A protein surface rich in lysine poses an awkward chemical problem: its charges are flexible and well hydrated, so a binder must compensate for the water it displaces. Such a site, interspersed with aspartates and phenylalanines, was presented to an antibody Fv by the CBS domain-containing protein DDB_G0289609 of Dictyostelium discoideum.

Target sequence: MKVLVKQLMSKSLFTINLDTTLDVALKSLNANSIHRLPVVDNDGNLKGIITDRDLRLATDSPFLPENNEDRLEKLRLHKVSSIMKQNPVTIEDFSPVVEAAKLMRVTNVGGLPVLDKKGRLIGMVTRSDLLDLLIKVLEPVPPQS

Starting Fv: VH: QVQLQESGPGLVKPSETLSLTCTVSGFSVSDYDLHWVRQAPGKGLEWLGVIDPKGFIFYNTPFTSRLTISVDTSKNQFSLKLSSVTAADTAVYYCAREDDNVLDHWGQGTLVTVSS VL: EIVLTQSPDFQSVTPKEKVTITCRASQSVSAALHWYQQKPDQSPKLLIKHADELESGIPSRFSGSGSGTDFTLTINSLEAEDAATYYCQQGHRYPETFGQGTKLEIK

Backbone model:
């Protein structure tokens, strides 16, 4: 059975701009219950990706204040472009899902931005998406009583 | 300017195949994802499936065994076939174009009645 | 499958009043939540895309808000022509789904 990334991906394009501050990025991740955001320029071109782990590591710096309000204030001073992963690993929408799984494993990433053939950002596929597929394929359908 | 128009028989007998065609103008079927949606009388909207320009197809789960969506780029049309119909398939059928991940243009709809 | 639940199912409203319709998703759809208006015997018409973006040609009295699972369509000063059924729809994941609809009538 061949499943394509396009079948499994989220088609939502929640993104943030290069100039977005870290506190706004953190609020966006929390408000949307997501773990990663693509970072785009003003033309919508993918430039990077930022994760909740990236933001957590930034707040654990020895240069950050001791309390949560001071940490949020410091986050406001920095832009996502300063800590984002540049040139993120991506995958095309018509790629087999197994190639997404291999790529996540080899590069140790939890999610891949999905591009079409023209290079446009059109979605995201994650480890959770792969796990959901695995559960669906392997779970037996119980008989109705 | 951008227009979609459904066509096909308004009456189909039970167990037969419902067949509809959507003719479009103002755009090419090869440039957009194309959807079928239906609405039983007095009921809400039900998404049936999509076909994209590269031939990717996704059918809603209840219809995977009965539904076929296809495109004819030379005629600028796409089509729906629903086999083994019952009275539950009586509905207004809409074709729609997806742009920017939303269904921005819809056909006027065509009522298909399944009755003996 | 992502289930969209609208509230209320029906509302009778006086012109000029503010109307609020909600849509709740069974799981996050990010901002991929869209609103359509359907008048009797007509096809649906796109009003709001991507949760809060007003479609071109739609009156500014319509607005949308929300993200994740909780979304709202607002009509700030209802006009008689707004009598219709309103649907939310998610395009986040296949299969795409619609809410059950909210019918607005004018008193």
């Amino acid at each position: 059975m061949k499943v394509l990334v396009k079948q499994l991906m989220s088609k939502s394009l929640f993104t943030i701009n290069l100039d977005t501050t870290l506190d706004v990025a953190l609020k966006s991740l929390n408000a949307n219950s997501i773990h990663r955001l693509p970072v785009v320029d003003n033309d919508g071109n993918l430039k990077g990706i930022i994760t909740d782990r990236d933001l957590r590591l930034a707040t654990d710096s020895p240069f950050l204040p001791e309390n949560n309000e001071d940490r949020l204030e410091k986050l406001r001073l920095h832009k996502v472009s300063s800590i984002m992963k540049q040139n993120p690993v991506t995958i095309e929408d018509f790629s087999p899902v197994v190639e997404a799984a291999k790529l996540m494993r080899v590069t140790n990433v939890g999610g891949l931005p999905v591009l079409d053939k023209k290079g446009r950002l059109i979605g995201m596929v994650t480890r959770s998406d792969l796990l959901d597929l695995l559960i669906k394929v392997l779970e037996p359908v119980p008989p109705q009583s | 300017q951008v227009q979609l128009q459904e066509s096909g028989p308004g009456l189909v007998k039970p167990s037969e195949t419902l067949s509809l065609t959507c003719t479009v103008s103002g755009f090419s079927v090869s440039d957009y994802d194309l959807h079928w949606v239906r609405q039983a009388p007095g009921k809400g909207l039900e998404w049936l499936g999509v076909i994209d320009p590269k031939g990717f197809i996704f059918y809603n789960t209840p219809f995977t065994s009965r539904l076929t969506i296809s495109v004819d780029t030379s005629k600028n049309q796409f089509s729906l076939k629903l086999s083994s119909v019952t009275a539950a398939d009586t509905a207004v059928y809409y074709c729609a174009r997806e742009d920017d991940n939303v269904l921005d243009h819809w056909g006027q709809g065509t009522l298909v009645t399944v009755s003996s | 499958e992502i289930v969209l639940t609208q509230s209320p199912d029906f509302q009778s409203v006086t012109p000029k009043e503010k109307v609020t319709i909600t849509c709740r998703a069974s799981q996050s759809v990010s901002a991929a939540l869209h609103w359509y208006q359907q008048k009797p015997d007509q096809s649906p018409k796109l009003l709001i895309k991507h949760a809060d973006e007003l479609e071109s040609g739609i009156p500014s009295r319509f607005s949308g808000s929300g993200s994740g699972t909780d979304f709202t369509l607002t009509i700030n000063s209802l006009e008689a022509e707004d009598a219709a059924t309103y649907y939310c729809q998610q395009g986040h994941r296949y299969p795409e789904t619609f809410g059950q609809g909210t019918k607005l009538e004018i008193k």

All structures were computed, and each binding change reflects a model's assessment of the interface, not a measurement. Numbering is sequential along each chain; binder residues are labelled heavy or light, and all others belong to the target.

Initially, the heavy chain's second hypervariable loop covered Lys6, Gln7 and Phe94. The light chain's third lay along Leu8 to Ser12, where light Tyr94 and light Glu96 met Lys11.

The first mutant carried light G91S, at a glycine that only grazed Lys11. This replacement raised predicted affinity, and the mutant became the template. Light Ser91 formed a backbone hydrogen bond with Lys11, and heavy Asn101 gained a bond to the same lysine. Serine, being less flexible than glycine, may have steadied the loop.

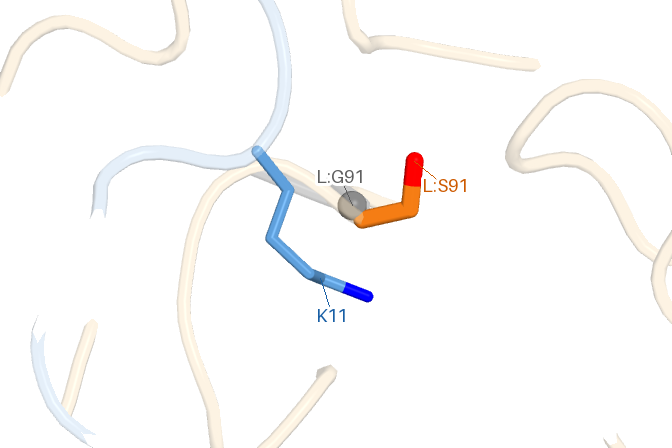
Light G91S beside Lys11, with the old side chain gray, the new orange and target residues blue. These views use one predicted model apiece and draw its polar contacts as dashes; the discussion ignores those that don't recur across predictions.

Next, heavy F56R replaced a ring resting against Lys6, Gln7 and Phe94, heavy L103F altered a residue without steady contact, and light R93K replaced an arginine that met Ser10, bonded to the Leu8 backbone and paired with Asp129. With these applied, binding was expected to weaken greatly. No reliable binding geometry emerged, and no single cause could be assigned.

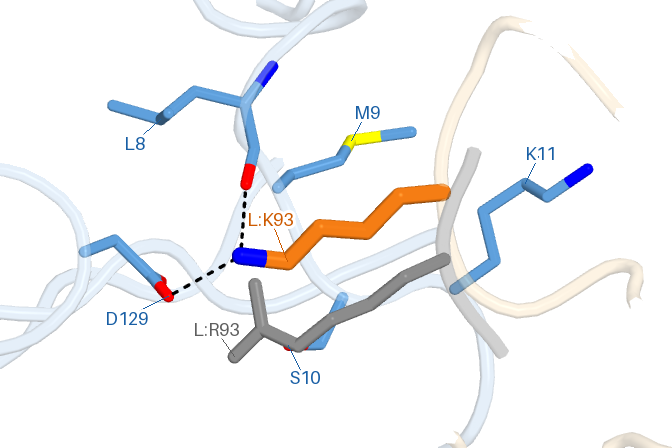
Light R93K with Leu8, Ser10 and Asp129.

Heavy F56K changed the same ring, while heavy N101D, light S91D and light H92S changed hydrogen-bonding partners of Lys11. Modelled binding was far weaker than the template's. The Fv's placement was uncertain, but adding carboxylates near a lysine was apparently not enough.

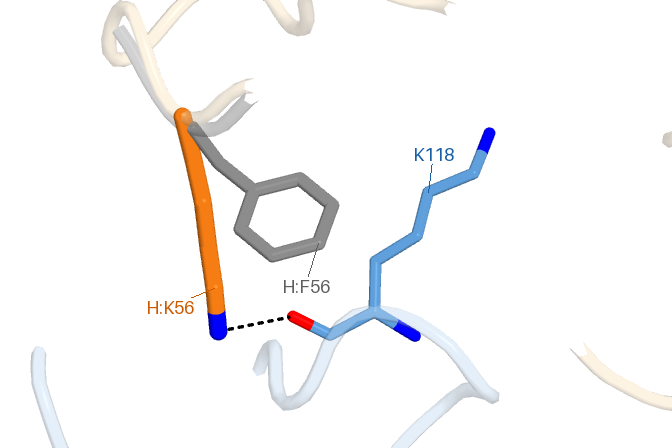
Heavy F56K near Lys118, with the old binder superposed on the new pose.

Light S30L put leucine where serine had touched Phe14. Following it, predicted binding was about unchanged, and the template was kept. The Fv docked differently, with the leucine against Ser95, so the hydrophobic pairing with Phe14 that might have been expected did not form.

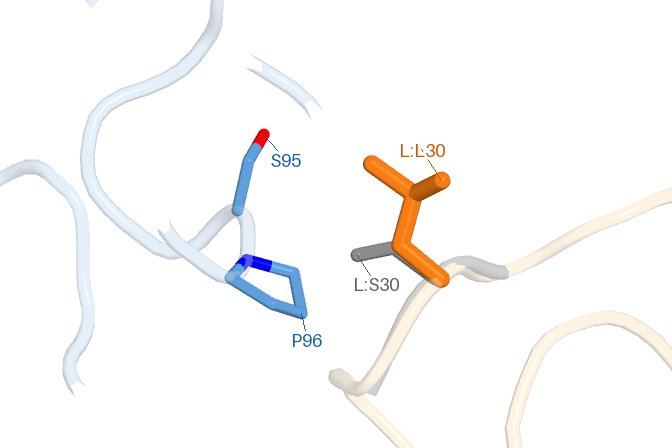
Light S30L with Ser95 and Pro96, the old binder overlaid on the new pose.

Heavy K54S and F56R altered neighbours of Phe94, heavy N101L removed an amide beside Lys11, and light S30G removed a side chain beside Phe14. The prediction classed this mutant as strongly affinity-reducing. It gave no dependable contacts to explain why.

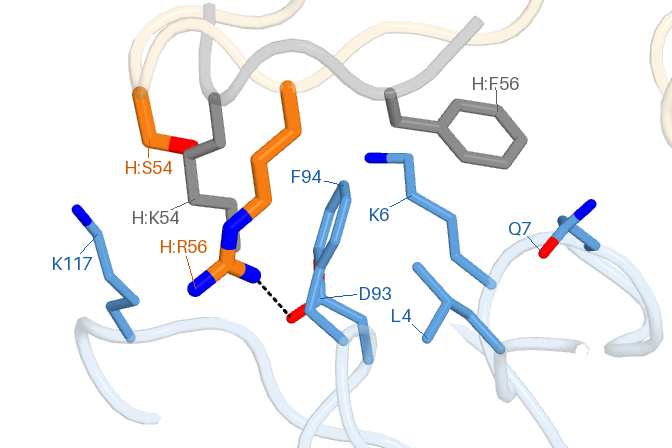
Heavy F56R and K54S with Lys6, Asp93 and Phe94.

Heavy D52V removed a salt-bridge partner of Lys6, alongside heavy K54M at Phe94, heavy N101Q at Lys11 and light S30M at Phe14. Together they sharply lowered computed affinity and left the docking uncertain. Loss of the charge pair was one possible contributor.

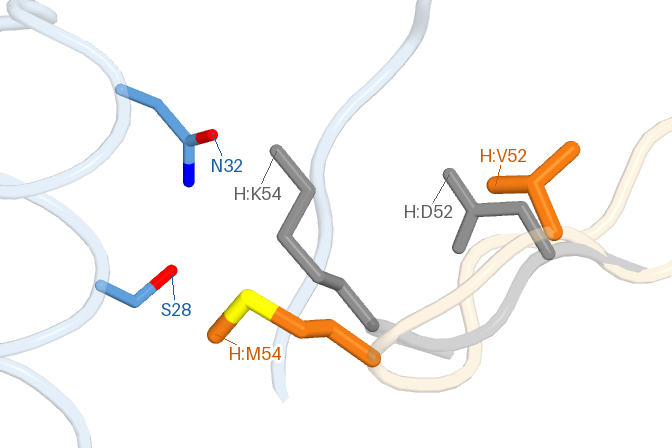
Heavy K54M and D52V with Ser28 and Asn32, the old binder overlaid on the new pose.

Heavy F56R, light S30G and light R93K were then combined, at the contacts with Phe94, Phe14 and Asp129 respectively. Binding was expected to weaken severely, and no convincing complex formed. Heavy L103F, absent here, was therefore not required for such a loss.

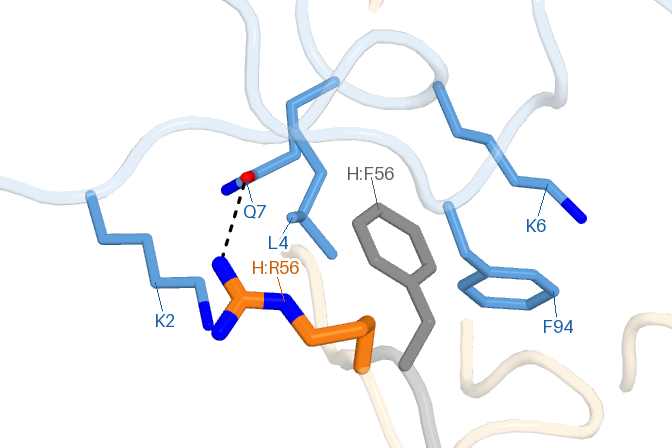
Heavy F56R with Lys6, Gln7 and Phe94.

Heavy K54R and F56Y retained a positive charge and a ring beside Phe94, and light S30G again trimmed the neighbour of Phe14. Predicted binding fell far below the template's, with no trustworthy geometry. Even modest replacements could apparently be costly together.

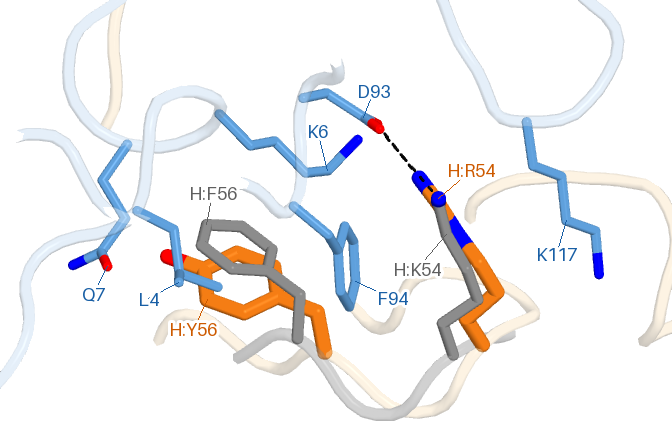
Heavy F56Y and K54R with Lys6, Gln7 and Phe94.

Heavy N101W exchanged the asparagine hydrogen-bonded to Lys11 for tryptophan. The modelled complex showed essentially unchanged binding, and the template stayed. The indole lay against Lys11, Ser12 and Ile122, while light His50 gained a bond to Ser12. The new contacts plausibly offset the lost ones.

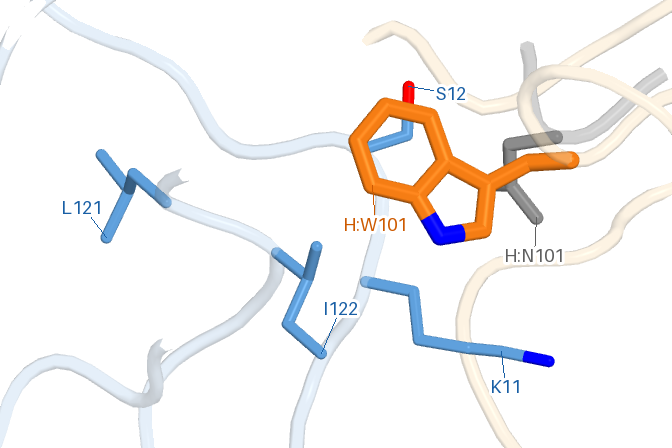
Heavy N101W with Lys11, Ser12 and Ile122.

Heavy F56T shrank the residue against Phe94, light A31I enlarged one that brushed Ser12 and Phe14, and light R93F removed the charge facing Asp129. This combination was predicted to be strongly affinity-reducing. Its structure was unreliable, though phenylalanine could not have supplied the salt bridge.

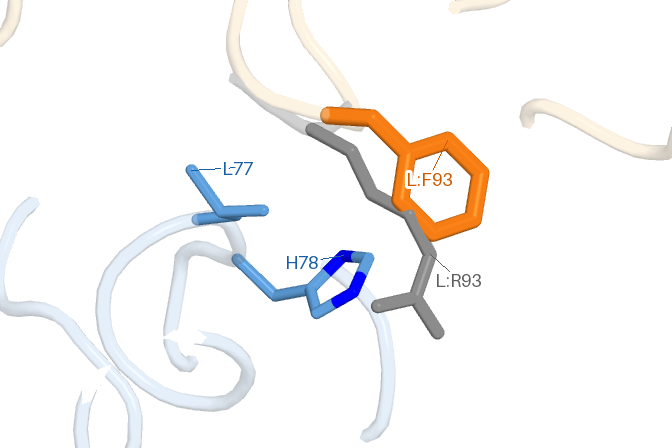
Light R93F with Leu77 and His78, the old binder overlaid on the new pose.

Light S30Y placed a ring at the position touching Phe14. It left computed affinity about level and was not retained. The Fv again docked differently, with the tyrosine on Pro96 and Glu99, suggesting that bulky side chains fitted poorly at the original contact.

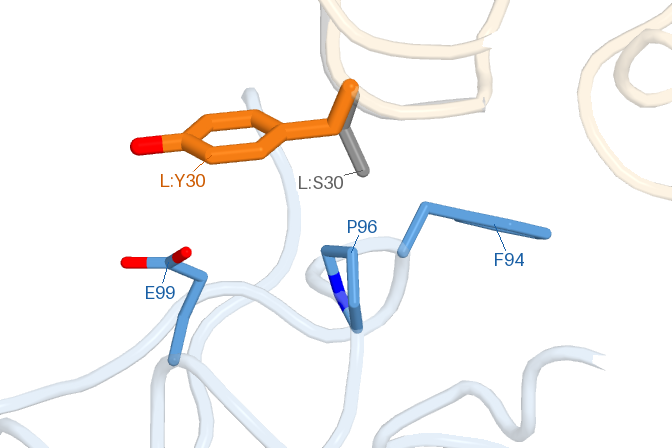
Light S30Y with Pro96 and Glu99, the old binder overlaid on the new pose.

Heavy D33E and D52M changed aspartates paired with Lys6, together with heavy N101W at Lys11 and light R93L at Asp129. Binding was expected to weaken greatly, and the docking was unresolved. Because the tryptophan had been tolerated alone, disturbed salt bridges seemed the likelier cause.

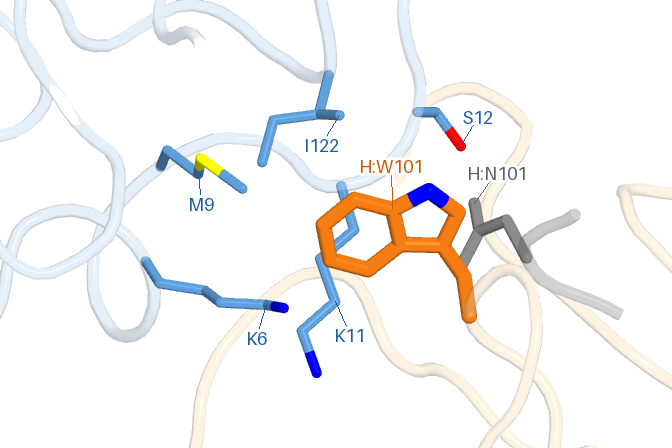
Heavy N101W with Lys6, Lys11, Ser12 and Ile122.

Heavy K54F and F56K swapped ring and charge beside Phe94, while light H92N replaced the histidine lying along Ser10 to Ser12. Modelled binding was much weaker than the template's. No reliable structure showed which region was responsible.

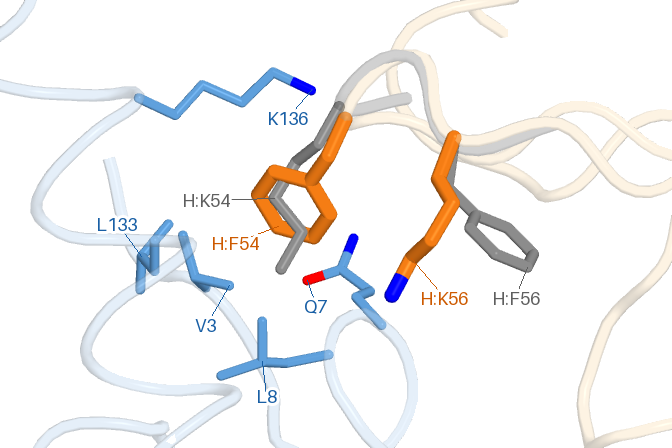
Heavy K54F and F56K with Gln7, Leu133 and Lys136, the old binder overlaid on the new pose.

Heavy K54Y and F56L altered the Phe94 contacts, with light A31Y near Phe14 and light S91Y at Lys11. Afterwards, predicted binding was severely impaired. The tyrosines may have crowded the interface, but the geometry was too uncertain to tell.

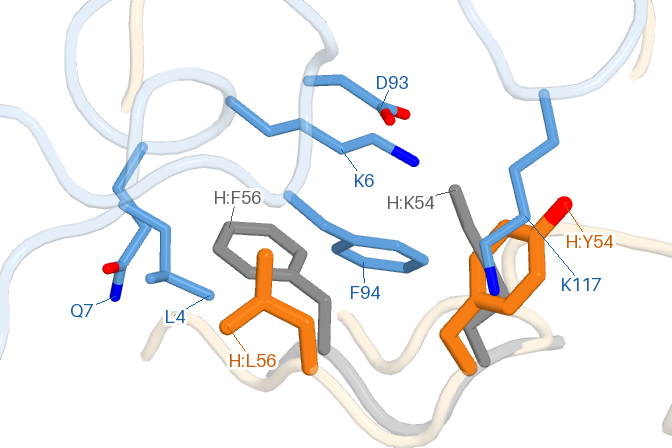
Heavy F56L and K54Y with Lys6, Phe94 and Lys117.

Heavy P53T changed a proline without steady contact, heavy K54D reversed a charge beside Phe94, and light R93K changed the partner of Asp129. The prediction was affinity-enhancing, and this mutant became the template. Light Lys93 preserved the arginine's contacts, and heavy Asp54 still touched Phe94. Yet the aspartate approached the like charge of Asp93, and the links from heavy Asp33 to Lys6 and heavy Asn101 to Lys11 were lost. The contacts thus did not explain the gain; a more negative loop may have suited this lysine-rich surface.

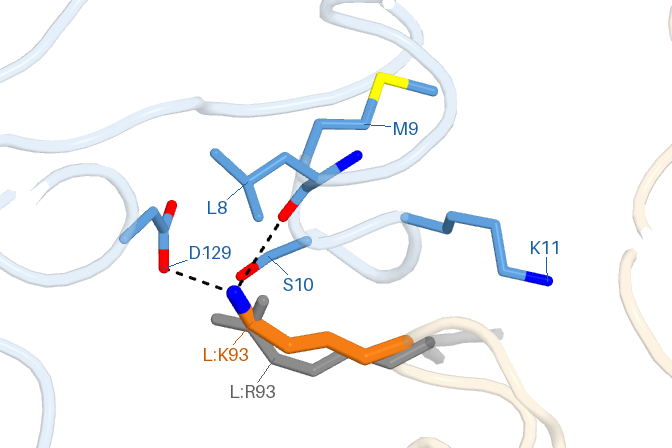
Light R93K with Leu8, Ser10 and Asp129.

On this template, heavy F56R replaced the ring on Lys6, Gln7 and Phe94, and heavy F58L another on Gln7. Heavy N101L changed a residue now only grazing Lys11, and light S30N the neighbour of Phe14. These replacements raised predicted affinity and were all carried forward.

The Fv shifted. Heavy Arg56 formed salt bridges with Glu92 and Asp93 while lying against Phe94 and Lys117, and heavy Leu58 took over the patch that heavy Phe56 had covered. Heavy Leu101 met Lys11 and Ser12, light Asn30 bonded to the Ser12 backbone, and heavy Thr53 reached Arg120. Heavy F56R had previously accompanied large losses, so its effect probably depended on its neighbours, perhaps the acidic heavy Asp54. No replacement could be credited individually.

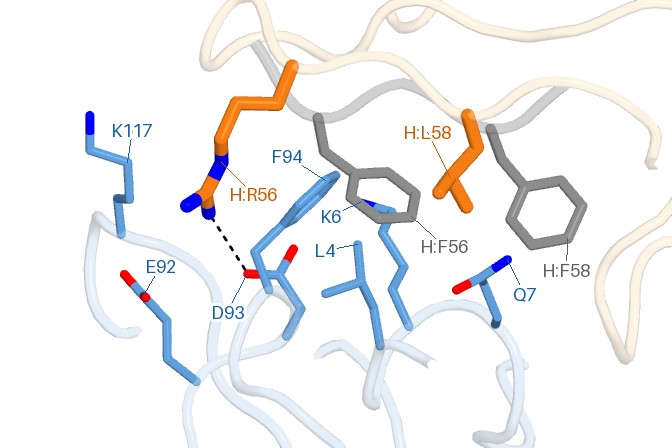
Heavy F56R and F58L with Gln7, Glu92, Asp93 and Phe94, the old binder overlaid on the new pose.

Heavy I57A shortened a residue at the fringe of Phe94. Binding was expected to strengthen slightly, and the replacement was kept. Alanine made equally marginal contact, so any benefit was probably indirect.

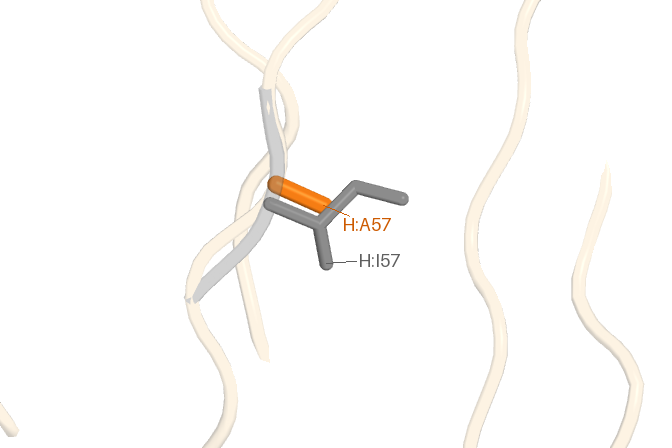
Heavy I57A, with no target residue near enough to draw.

This last mutant was the best overall, with a confidently modelled interface and predicted binding far above that of the start. It carried heavy P53T, K54D, F56R, I57A, F58L and N101L, and light S30N, G91S and R93K.

Final Fv: VH: QVQLQESGPGLVKPSETLSLTCTVSGFSVSDYDLHWVRQAPGKGLEWLGVIDTDGRALYNTPFTSRLTISVDTSKNQFSLKLSSVTAADTAVYYCAREDDLVLDHWGQGTLVTVSS VL: EIVLTQSPDFQSVTPKEKVTITCRASQSVNAALHWYQQKPDQSPKLLIKHADELESGIPSRFSGSGSGTDFTLTINSLEAEDAATYYCQQSHKYPETFGQGTKLEIK

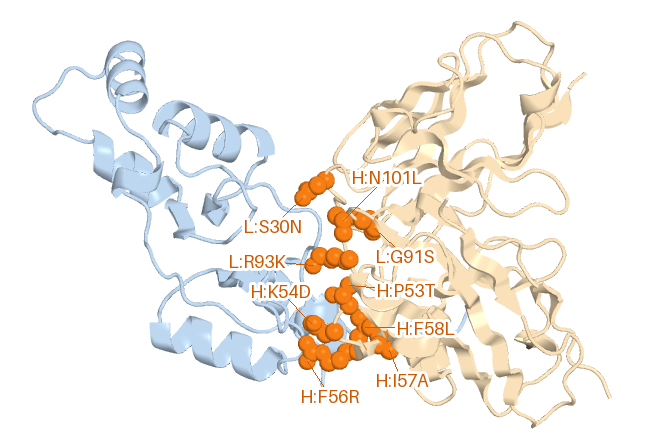
The final complex, with the target pale blue, the binder pale orange and side chains that differ from the start as orange spheres.

The predictions favored a light chain that hydrogen-bonded along Leu8 to Ser12, using a compact polar residue at light 30, serine at light 91 and histidine at light 92. Light Tyr94 and light Glu96 held Lys11, and either lysine or arginine at light 93 paired with Asp129. In the heavy chain they favored carboxylates at 52 and 54, facing Lys6 and Lys118, threonine at 53 for Arg120, and leucines at 58 and 101 against Lys6 and Lys11. Arginine at heavy 56, reaching Asp93 and Phe94, was favored only in that setting. They offered no gain for bulk at light 30, and weighed against combinations that removed the charge at heavy 52 or light 93, or replaced heavy Phe56 without the accompanying changes to its loop.